# Substitutions in a nanobody designed against a phage excisionase

The target is a phage excisionase from Betaproteobacteria.

Target sequence: MKWVKLTKYCALSGDTPDAVYAKNRKRIWIEGIHYRKVEDGCIWINIEEVEKWVAQVPVQPQQRHVA

Starting nanobody, numbered sequentially along its chain: QVQLVESGGGPVEAGGSLRLSCAASGRGSDIYAMAWFRQAPGKEREFLSVLFRISGYTSIADSVKGRFTMSRDPAKITVYLQMNGLKPEDTAVYYCAAVRRRGPLNVRSDSYWSDWGQGTQVTVSS

The predicted pose of the binder on its target:
Amino acid sequence: MKWVKLTKYCALSGDTPDAVYAKNRKRIWIEGIHYRKVEDGCIWINIEEVEKWVAQVPVQPQQRHVA
Amino acid sequence: QVQLVESGGGPVEAGGSLRLSCAASGRGSDIYAMAWFRQAPGKEREFLSVLFRISGYTSIADSVKGRFTMSRDPAKITVYLQMNGLKPEDTAVYYCAAVRRRGPLNVRSDSYWSDWGQGTQVTVSS
């Protein structure tokens, strides 16, 4: 399953809701990529994108613009 | 506590293939991710791949991309490393690692991983 409610994500991963809110607020996670706020007011987490983010090595700053 | 046991290592000729296995026992259901590392004599431990249990997503280090593939047995907490096109420079002790909860970011650092197997030797001869 790619998208899960925040509470299920926390149960599966051991993350906490407050840690998720902080990452979203600081734009460490991006709405539409790692999470979405849906019509019912719940936050849904894209588990695959979060795991890709966890797996990333530090990215060097980009020096050129992509057209 | 999770116990990890690697198997499938051994001698192999250059160009050959091996499949390593890592079986988790104990509290394996608590595992969030598993990884393969290797350490050649006189070198630092090198990250090879990671597999996340929830989604099955895998990531492979660039140095072995196209030759090594990580996978899992969906029925049990076992991961595999399929190694093709083996070269003498792949000679190393191969380690399985696990983490039970999501922690600090950097799966490529060996300090991220809380549980380690004893390793299995792979020796590639020409």
């Amino acid at each position: 399953m790619k998208w899960v409610k925040l509470t299920k994500y926390c149960a599966l991963s051991g993350d906490t809701p407050d840690a998720v809110y902080a990452k979203n607020r600081k734009r460490i996670w991006i709405e539409g990529i790692h999470y979405r706020k849906v019509e019912d007011g719940c936050i849904w987490i894209n588990i695959e994108e979060v795991e890709k983010w966890v797996a990333q090595v530090p990215v060097q700053p980009q020096q050129r613009h992509v057209a | 506590q999770v116990q990890l046991v690697e198997s499938g290592g051994g001698p192999v000729e250059a160009g050959g293939s091996l499949r390593l296995s890592c079986a988790a026992s104990g509290r394996g259901s608590d595992i969030y991710a598993m990884a393969w590392f290797r350490q050649a004599p006189g070198k630092e431990r090198e990250f090879l791949s990671v597999l996340f249990r929830i989604s099955g997503y895998t990531s492979i280090a660039d140095s072995v991309k196209g030759r090594f593939t990580m996978s899992r047995d969906p029925a049990k907490i076992t991961v595999y490393l399929q190694m093709n096109g083996l070269k003498p420079e792949d000679t190393a002790v191969y380690y399985c690692a696990a983490v039970r909860r999501r922690g600090p970011l950097n799966v490529r650092s060996d300090s991220y991983w809380s549980d380690w197997g004893q390793g299995t030797q792979v020796t590639v001869s020409s």

All structures and binding outcomes here are computed predictions, not measurements.

1. The first candidate changes binder phenylalanine 52 to leucine and isoleucine 54 to arginine, both in CDR2. In the starting design, the initial reference, Phe52 packs against target Glu51, Val54 and Ala55, and Ile54 against target Leu12 and Ile47. The pair is predicted to hurt binding. No reliable complex emerges; a smaller side chain at 52 or a charge beside nonpolar target residues could be responsible.

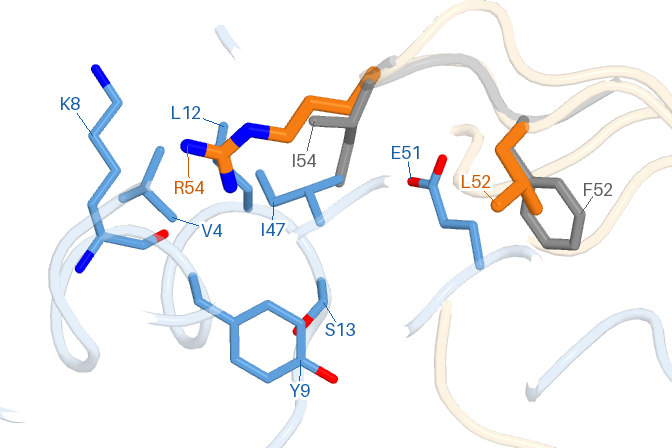
Phenylalanine 52 to leucine and isoleucine 54 to arginine, overlaid on the reference pose near target Leu12, Ile47 and Glu51, with old side chains gray, new ones orange and target residues blue. Dashes in these pictures mark polar contacts in a single prediction; only those that persist from model to model count as bonds in the text.

2. This candidate combines phenylalanine 52 to lysine with valine 107 to phenylalanine in CDR3. Both original binder residues rest on target Val54 and Ala55. Predicted affinity is lower than that of the reference. The binder cannot be placed with confidence, possibly because one small hydrophobic patch must now accommodate both a charge and a relocated ring.

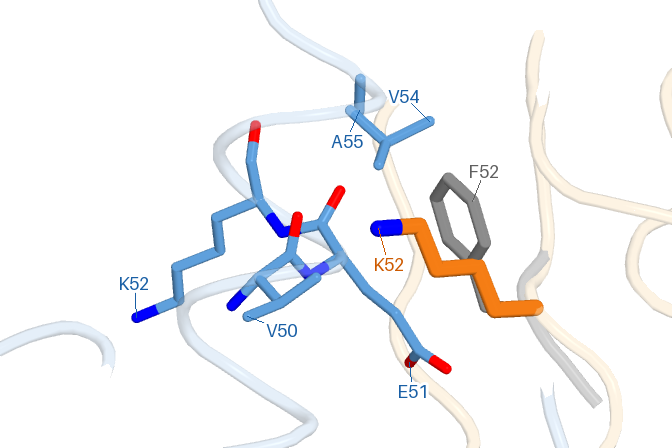
Phenylalanine 52 to lysine, overlaid on the reference pose beside target Glu51, Val54 and Ala55.

3. Isoleucine 54 to leucine is paired with arginine 102 to tyrosine. Binder Ile54 contacts target Leu12 and Ile47. Binder Arg102, in CDR3, forms a backbone-to-backbone hydrogen bond with target Ser13 and a salt bridge with Asp15, but lies near the target's positively charged Lys23. Swapping in the pair is expected to give a weaker binder. The new contacts are uncertain, so the reshaped side chain at 54 cannot be judged apart from the ring at 102.

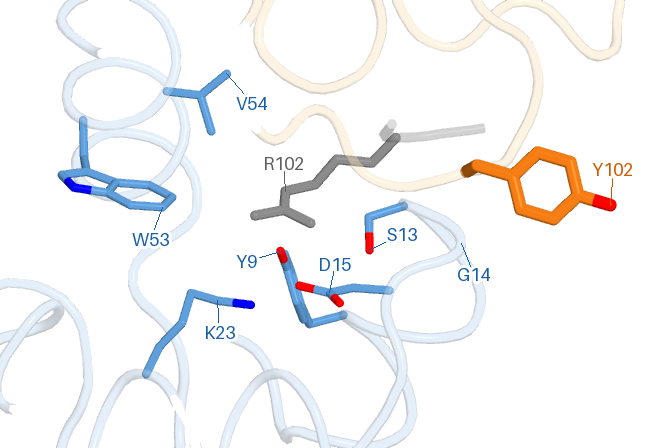
Arginine 102 to tyrosine, with target Ser13, Asp15 and Lys23.

4. The substitutions are tyrosine 57 to valine in CDR2 and arginine 101 to tyrosine in CDR3. Binder Tyr57 lies across Glu48, Glu51 and Lys52 of a target helix, while Arg101 touches target Gly14. Modelled binding suffers, and no dependable pose is found. Valine may be too short to cover the long helix side chains as a ring does, although either substitution could contribute.

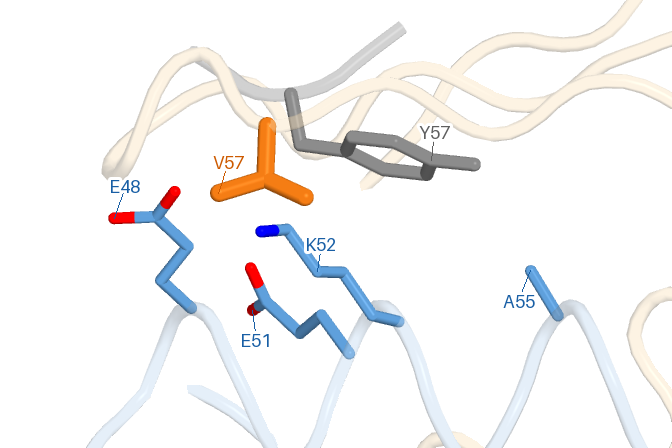
Tyrosine 57 to valine, with target Glu48, Glu51 and Lys52.

5. Phenylalanine 52 to asparagine accompanies arginine 101 to asparagine. The binder's ring covers target Glu51, Val54 and Ala55, and its arginine meets the target loop at Gly14. Computed affinity falls below that of the reference, which remains the starting design. The bound arrangement is unresolved, but two short polar side chains would plausibly offer less packing surface.

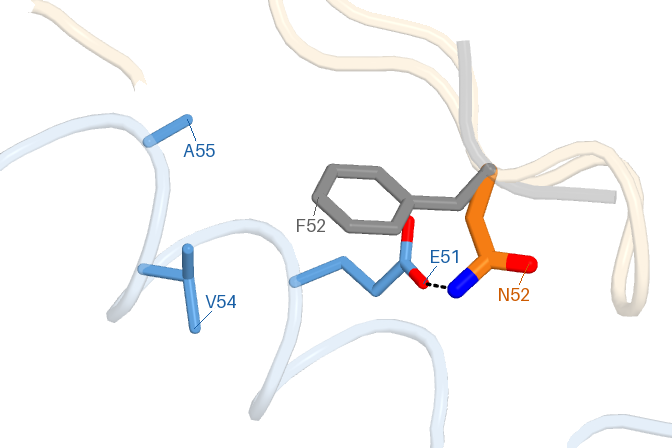
Phenylalanine 52 to asparagine, with target Glu51, Val54 and Ala55.

6. This candidate makes two CDR3 substitutions, asparagine 106 to serine and serine 111 to alanine. Neither original residue has a consistent target contact. The exchange yields a stronger predicted binder, which becomes the reference. Ser106 hydrogen-bonds to the backbone of target Val57 and packs against Val59, while binder Ala111 makes no stable contact. The short hydroxyl side chain seems to suit this target loop, although neither substitution is tested alone.

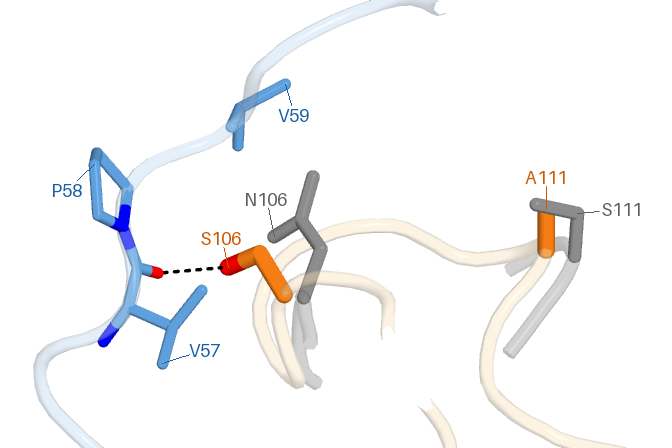
Asparagine 106 to serine and serine 111 to alanine, with target Val57, Pro58 and Val59.

7. Isoleucine 54 to serine is combined with tyrosine 57 to valine. In the new reference, binder Ile54 contacts target Leu12 and Ile47 and hydrogen-bonds through its backbone to Lys2; binder Tyr57 spans target Glu48, Glu51 and Lys52. The combination is predicted to impair binding. Ser54 only grazes target Leu12, Ile47 and Glu51, and Val57 keeps target Glu48 and Lys52 but loses Glu51. Reduced coverage of that helix may explain the decline.

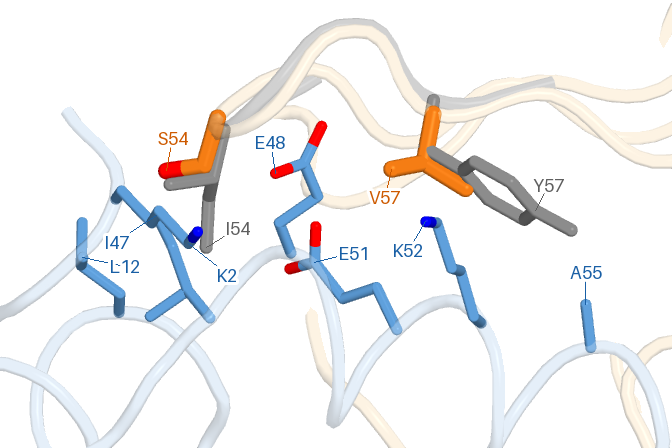
Tyrosine 57 to valine and isoleucine 54 to serine, with target Leu12, Ile47, Glu48, Glu51 and Lys52.

8. The substitutions are phenylalanine 52 to asparagine and isoleucine 54 to histidine. These binder residues supply nonpolar contact to target Val54 and Ala55, and to target Leu12 and Ile47, respectively. Predicted affinity is far lower than for the reference. No credible pose results, perhaps because both hydrophobic patches now face more polar partners of a different shape.

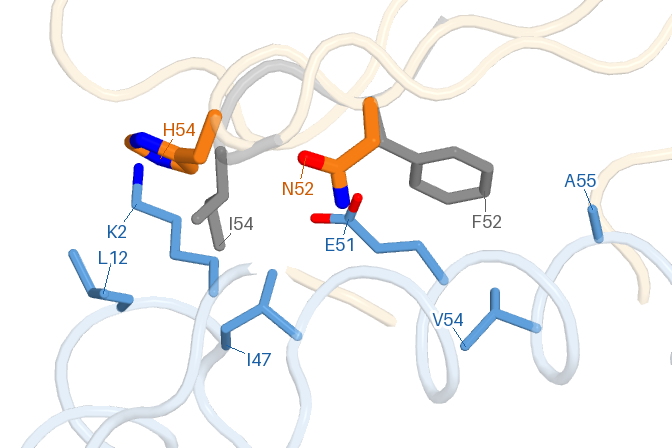
Isoleucine 54 to histidine and phenylalanine 52 to asparagine, overlaid on the reference pose near target Leu12, Ile47, Val54 and Ala55.

9. A single substitution, tyrosine 57 to arginine, replaces the binder ring lying over target Glu48, Glu51 and Lys52. It is expected to leave a much weaker binder. Although arginine could in principle pair with the glutamates, no trustworthy complex forms in the model. The site may favor a flat ring against the carbon portions of these side chains, and target Lys52 may repel the added charge.

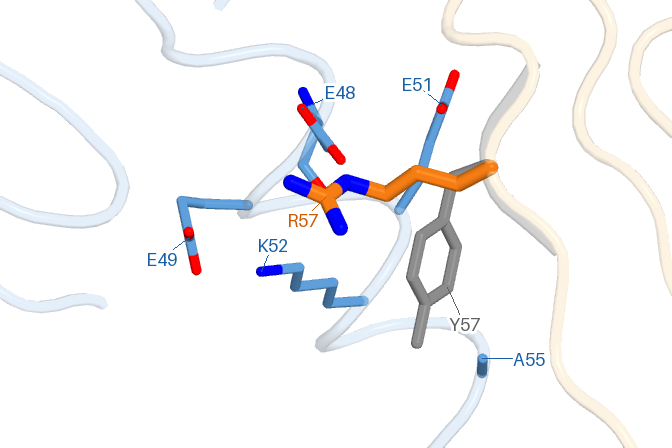
Tyrosine 57 to arginine, overlaid on the reference pose beside target Glu48, Glu51 and Lys52.

10. Tyrosine 57 to aspartate is paired with valine 107 to leucine. Binder Tyr57 covers the same charged helix face, and Val107 contacts target Ala55. The pair is predicted to hurt binding severely, and the binder's position is uncertain. Aspartate would bring negative charge close to two target glutamates and leucine could crowd Ala55, but their effects are not separated.

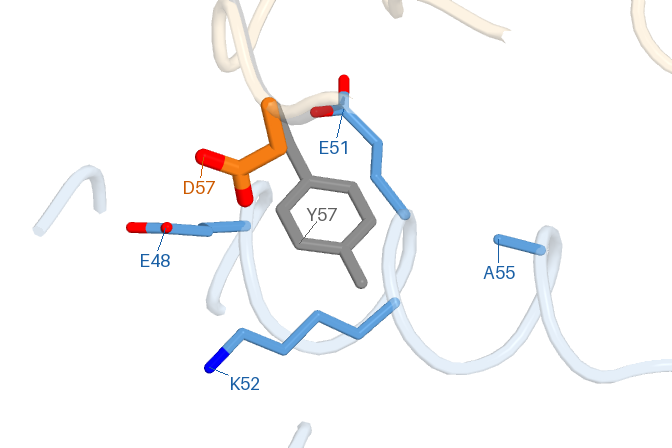
Tyrosine 57 to aspartate, overlaid on the reference pose beside target Glu48, Glu51 and Lys52.

11. Isoleucine 54 to serine is now made alone, replacing the binder residue that packs against target Leu12 and Ile47 and bonds through its backbone to Lys2. Predicted affinity is higher, and this candidate becomes the reference. Ser54 lightly brushes target Leu12, Ile47 and Glu51 and lacks the Lys2 bond, so the contacts do not explain the gain. Candidate 7 differs from this one only by tyrosine 57 to valine, which points to that substitution as the cause of its decline.

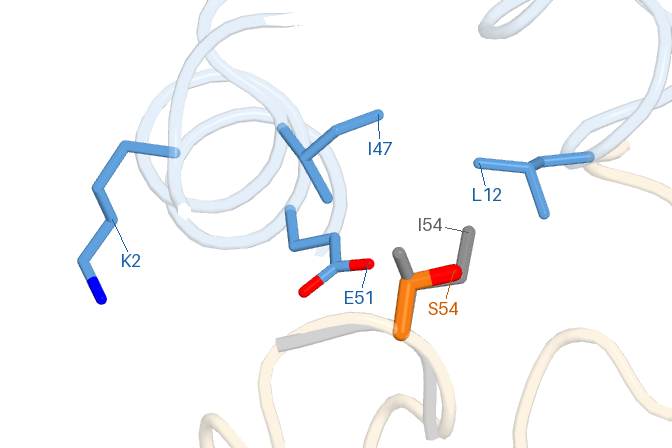
Isoleucine 54 to serine, with target Lys2, Leu12, Ile47 and Glu51.

12. This candidate joins phenylalanine 52 to asparagine with arginine 102 to tyrosine. Binder Phe52 still covers target Glu51, Val54 and Ala55; Arg102 bonds to target Ser13 and Asp15, lies near Lys23 and now also touches Val54. Swapping in both gives a far weaker binder in the prediction. With no settled pose, lost packing at 52 and a poorly fitting ring at 102 both remain possible causes.

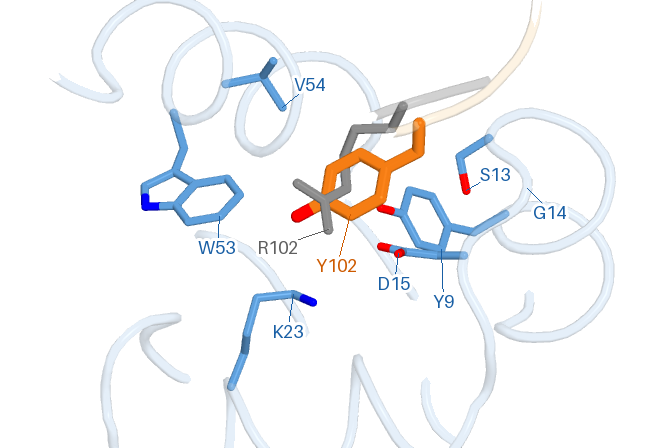
Arginine 102 to tyrosine, overlaid on the reference pose near target Ser13, Asp15, Lys23 and Val54.

13. Phenylalanine 52 to tyrosine accompanies leucine 105 to asparagine in CDR3. Binder Phe52 sits on its helical patch, and Leu105 contacts target Gln63 in this reference. Modelled binding deteriorates sharply, and the new contacts cannot be assigned. The patch may have no room for a hydroxyl on the ring, but losing the nonpolar leucine could equally matter.

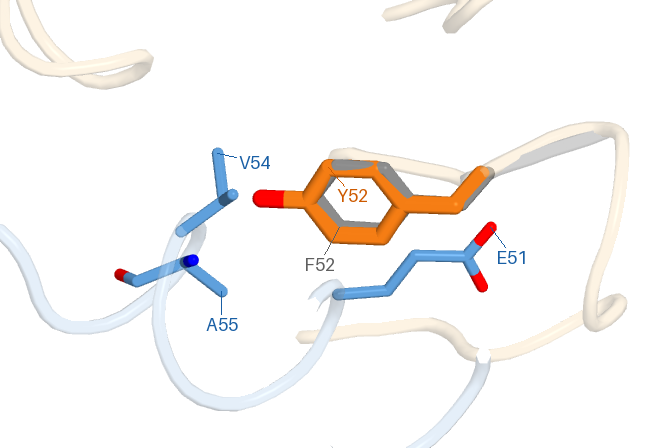
Phenylalanine 52 to tyrosine, overlaid on the reference pose beside target Glu51, Val54 and Ala55.

14. The substitutions are proline 104 to serine and alanine 111 to valine, both in CDR3. Binder Pro104 just reaches target Val57, and Ala111 now rests against target His65. Predicted affinity is similar to that of the reference, which is retained. Ser104 keeps the marginal contact, while Val111 has no lasting one. Elsewhere, binder Arg101 gains a hydrogen bond to the backbone of target Gly14 and binder Arg108 loses one to that of target Ala55, so the changes may roughly cancel.

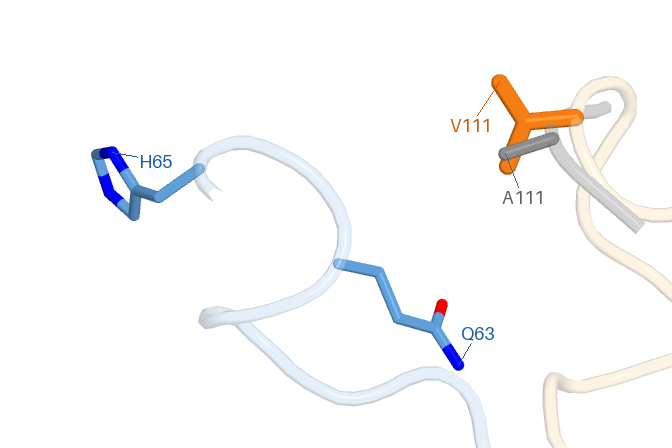
Alanine 111 to valine, with target Gln63 and His65.

15. Valine 107 to phenylalanine is tested alone. In the reference, this binder valine makes only glancing contact with target Val54 and Ala55. The substitution is expected to weaken the binder greatly, and no convincing pose is obtained. Light contact need not mean spare room: the ring may collide with the target helix or with binder Phe52, which uses the same patch.

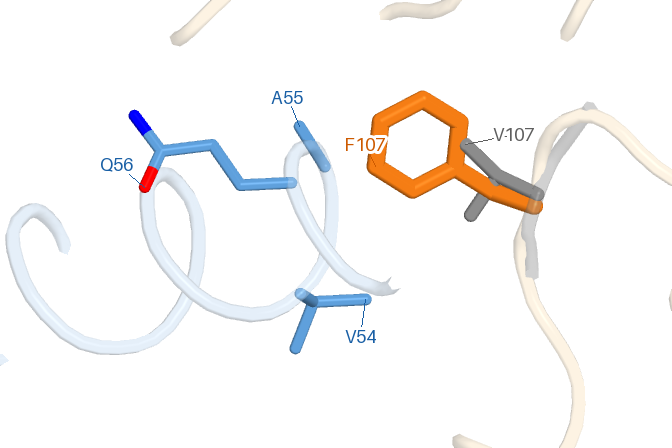
Valine 107 to phenylalanine, overlaid on the reference pose beside target Val54, Ala55 and Gln56.

16. Phenylalanine 52 to arginine is combined with serine 106 to tyrosine. Binder Phe52 contacts target Glu51, Val54 and Ala55, while Ser106 bonds to the backbone of target Val57 and touches Val59. The pair is predicted to harm binding substantially. The geometry of the complex is undetermined, but a charge on the nonpolar patch and a bulky ring against the loop could each disrupt it.

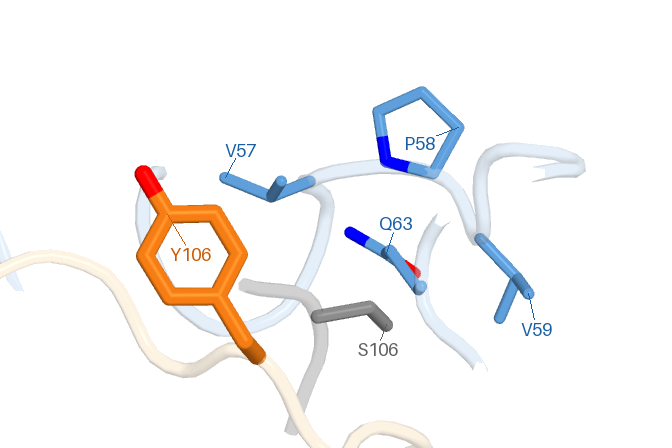
Serine 106 to tyrosine, overlaid on the reference pose near target Val57, Pro58 and Val59.

17. This candidate changes serine 54 to methionine and serine 106 to arginine. Binder Ser54 skims target Leu12, Ile47 and Glu51, and Ser106 holds the target loop at Val57 and Val59. Computed affinity is far below that of the reference. Met54 packs against target Leu12, Ser13 and Ile47, but Arg106 finds no steady partner and the binder shifts. Binder Arg102 loses its bonds to target Ser13 and Asp15, and binder Ser55 leaves target Glu48. New contacts, from binder Arg101 to target Ala11 and Ser13 and from binder Gly103 to target Gly14, apparently fail to compensate. Either substitution could drive the shift.

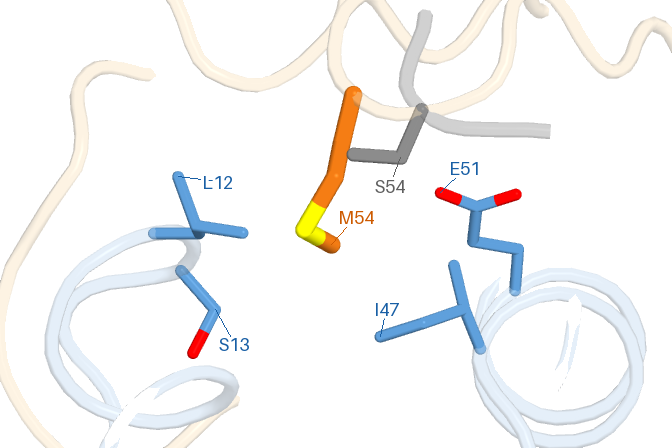
Serine 54 to methionine, with target Leu12, Ser13, Ile47 and Glu51.

18. Arginine 102 to valine is paired with proline 104 to serine. Binder Arg102 has its backbone bond to target Ser13, its salt bridge to Asp15 and its contact with Val54, close to Lys23; binder Pro104 grazes target Val57. The swap gives a stronger predicted binder, which becomes the reference. Val102 retains the backbone bond and packs against target Ser13, Asp15 and Val54, while Ser104 remains peripheral. Compact packing and relief of repulsion from target Lys23 may outweigh the lost salt bridge. The neutral result of candidate 14, which also carries Ser104, suggests a larger role for Val102 without isolating it.

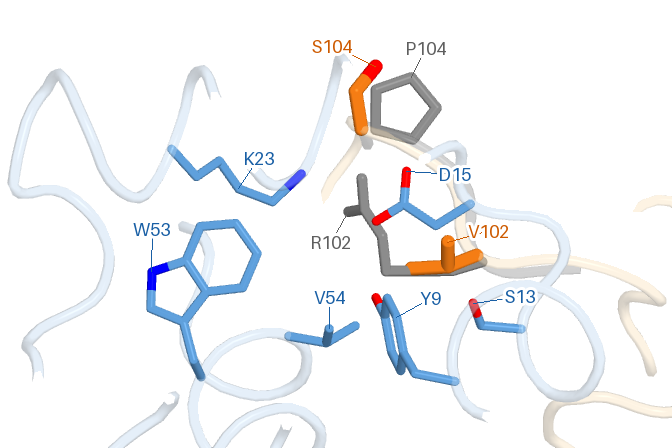
Arginine 102 to valine and proline 104 to serine, with target Ser13, Asp15, Lys23 and Val54.

19. Tyrosine 32 to tryptophan enlarges a CDR1 residue that rests on target Ser13. The substitution is predicted to hurt binding greatly and is not kept. Trp32 reaches target Leu12, Ser13 and Glu51, and binder Ser54 now packs against target Ile47. These added contacts do not account for the loss, although the larger ring might strain the fit or shield target Glu51 from water.

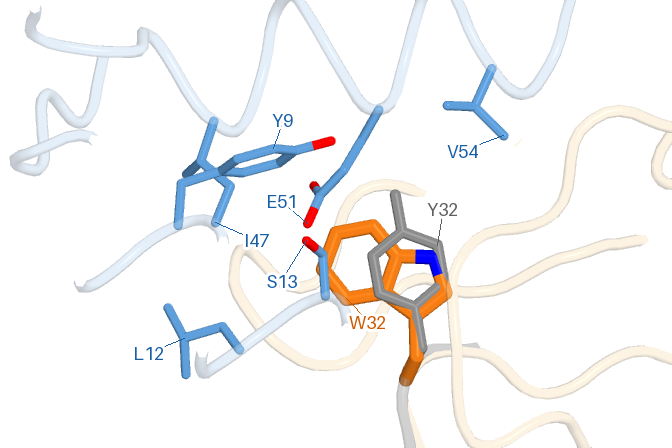
Tyrosine 32 to tryptophan, with target Leu12, Ser13, Ile47 and Glu51.

The best design is candidate 18, which has a confidently modelled interface and is predicted to bind far better than the start. It carries isoleucine 54 to serine, arginine 102 to valine, proline 104 to serine, asparagine 106 to serine and serine 111 to alanine.

Final sequence: QVQLVESGGGPVEAGGSLRLSCAASGRGSDIYAMAWFRQAPGKEREFLSVLFRSSGYTSIADSVKGRFTMSRDPAKITVYLQMNGLKPEDTAVYYCAAVRRVGSLSVRSDAYWSDWGQGTQVTVSS

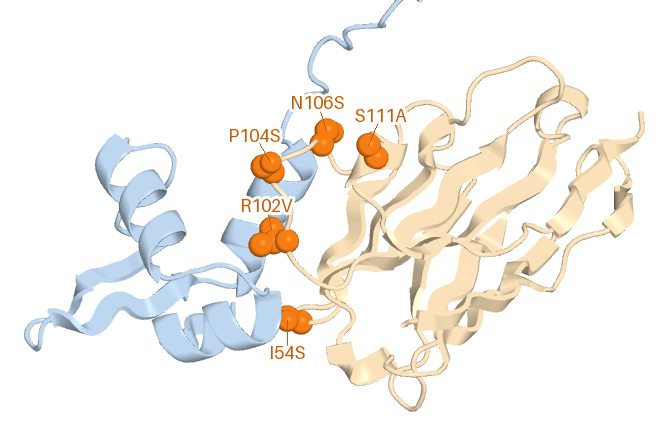
The final complex, with the target pale blue, the binder pale orange and side chains that differ from the start as orange spheres.

Against this target, the predictions favor aromatic CDR2 side chains on the helix running through target Glu48 to Ala55. Binder Phe52 covers target Glu51, Val54 and Ala55, Tyr57 lies over target Glu51 and Lys52, and binder Ser55 adds a hydrogen bond to target Glu51. The case for Tyr57 is direct, whereas the replacements of Phe52, although all in poorer candidates, always come with a second substitution. At binder position 54, small serine is preferred to isoleucine.

Around target Ser13 to Asp15, the favored binder keeps Tyr32 and Arg101 for packing and has a compact, uncharged valine at 102 that preserves the backbone hydrogen bond. On the other side, it engages the target backbone, with Ser106 bonding to target Val57 and Arg108 to target Ala55 and Val57.

The predictions disfavor valine or arginine at binder position 57, phenylalanine at 107 and tryptophan at 32. Paired substitutions also argue, less directly, against replacing Phe52, placing aspartate at 57 or tyrosine at 102, and enlarging Ser106. Overall, they favor keeping the existing aromatic contacts and surrounding them with compact side chains over adding bulk to reach more of the target.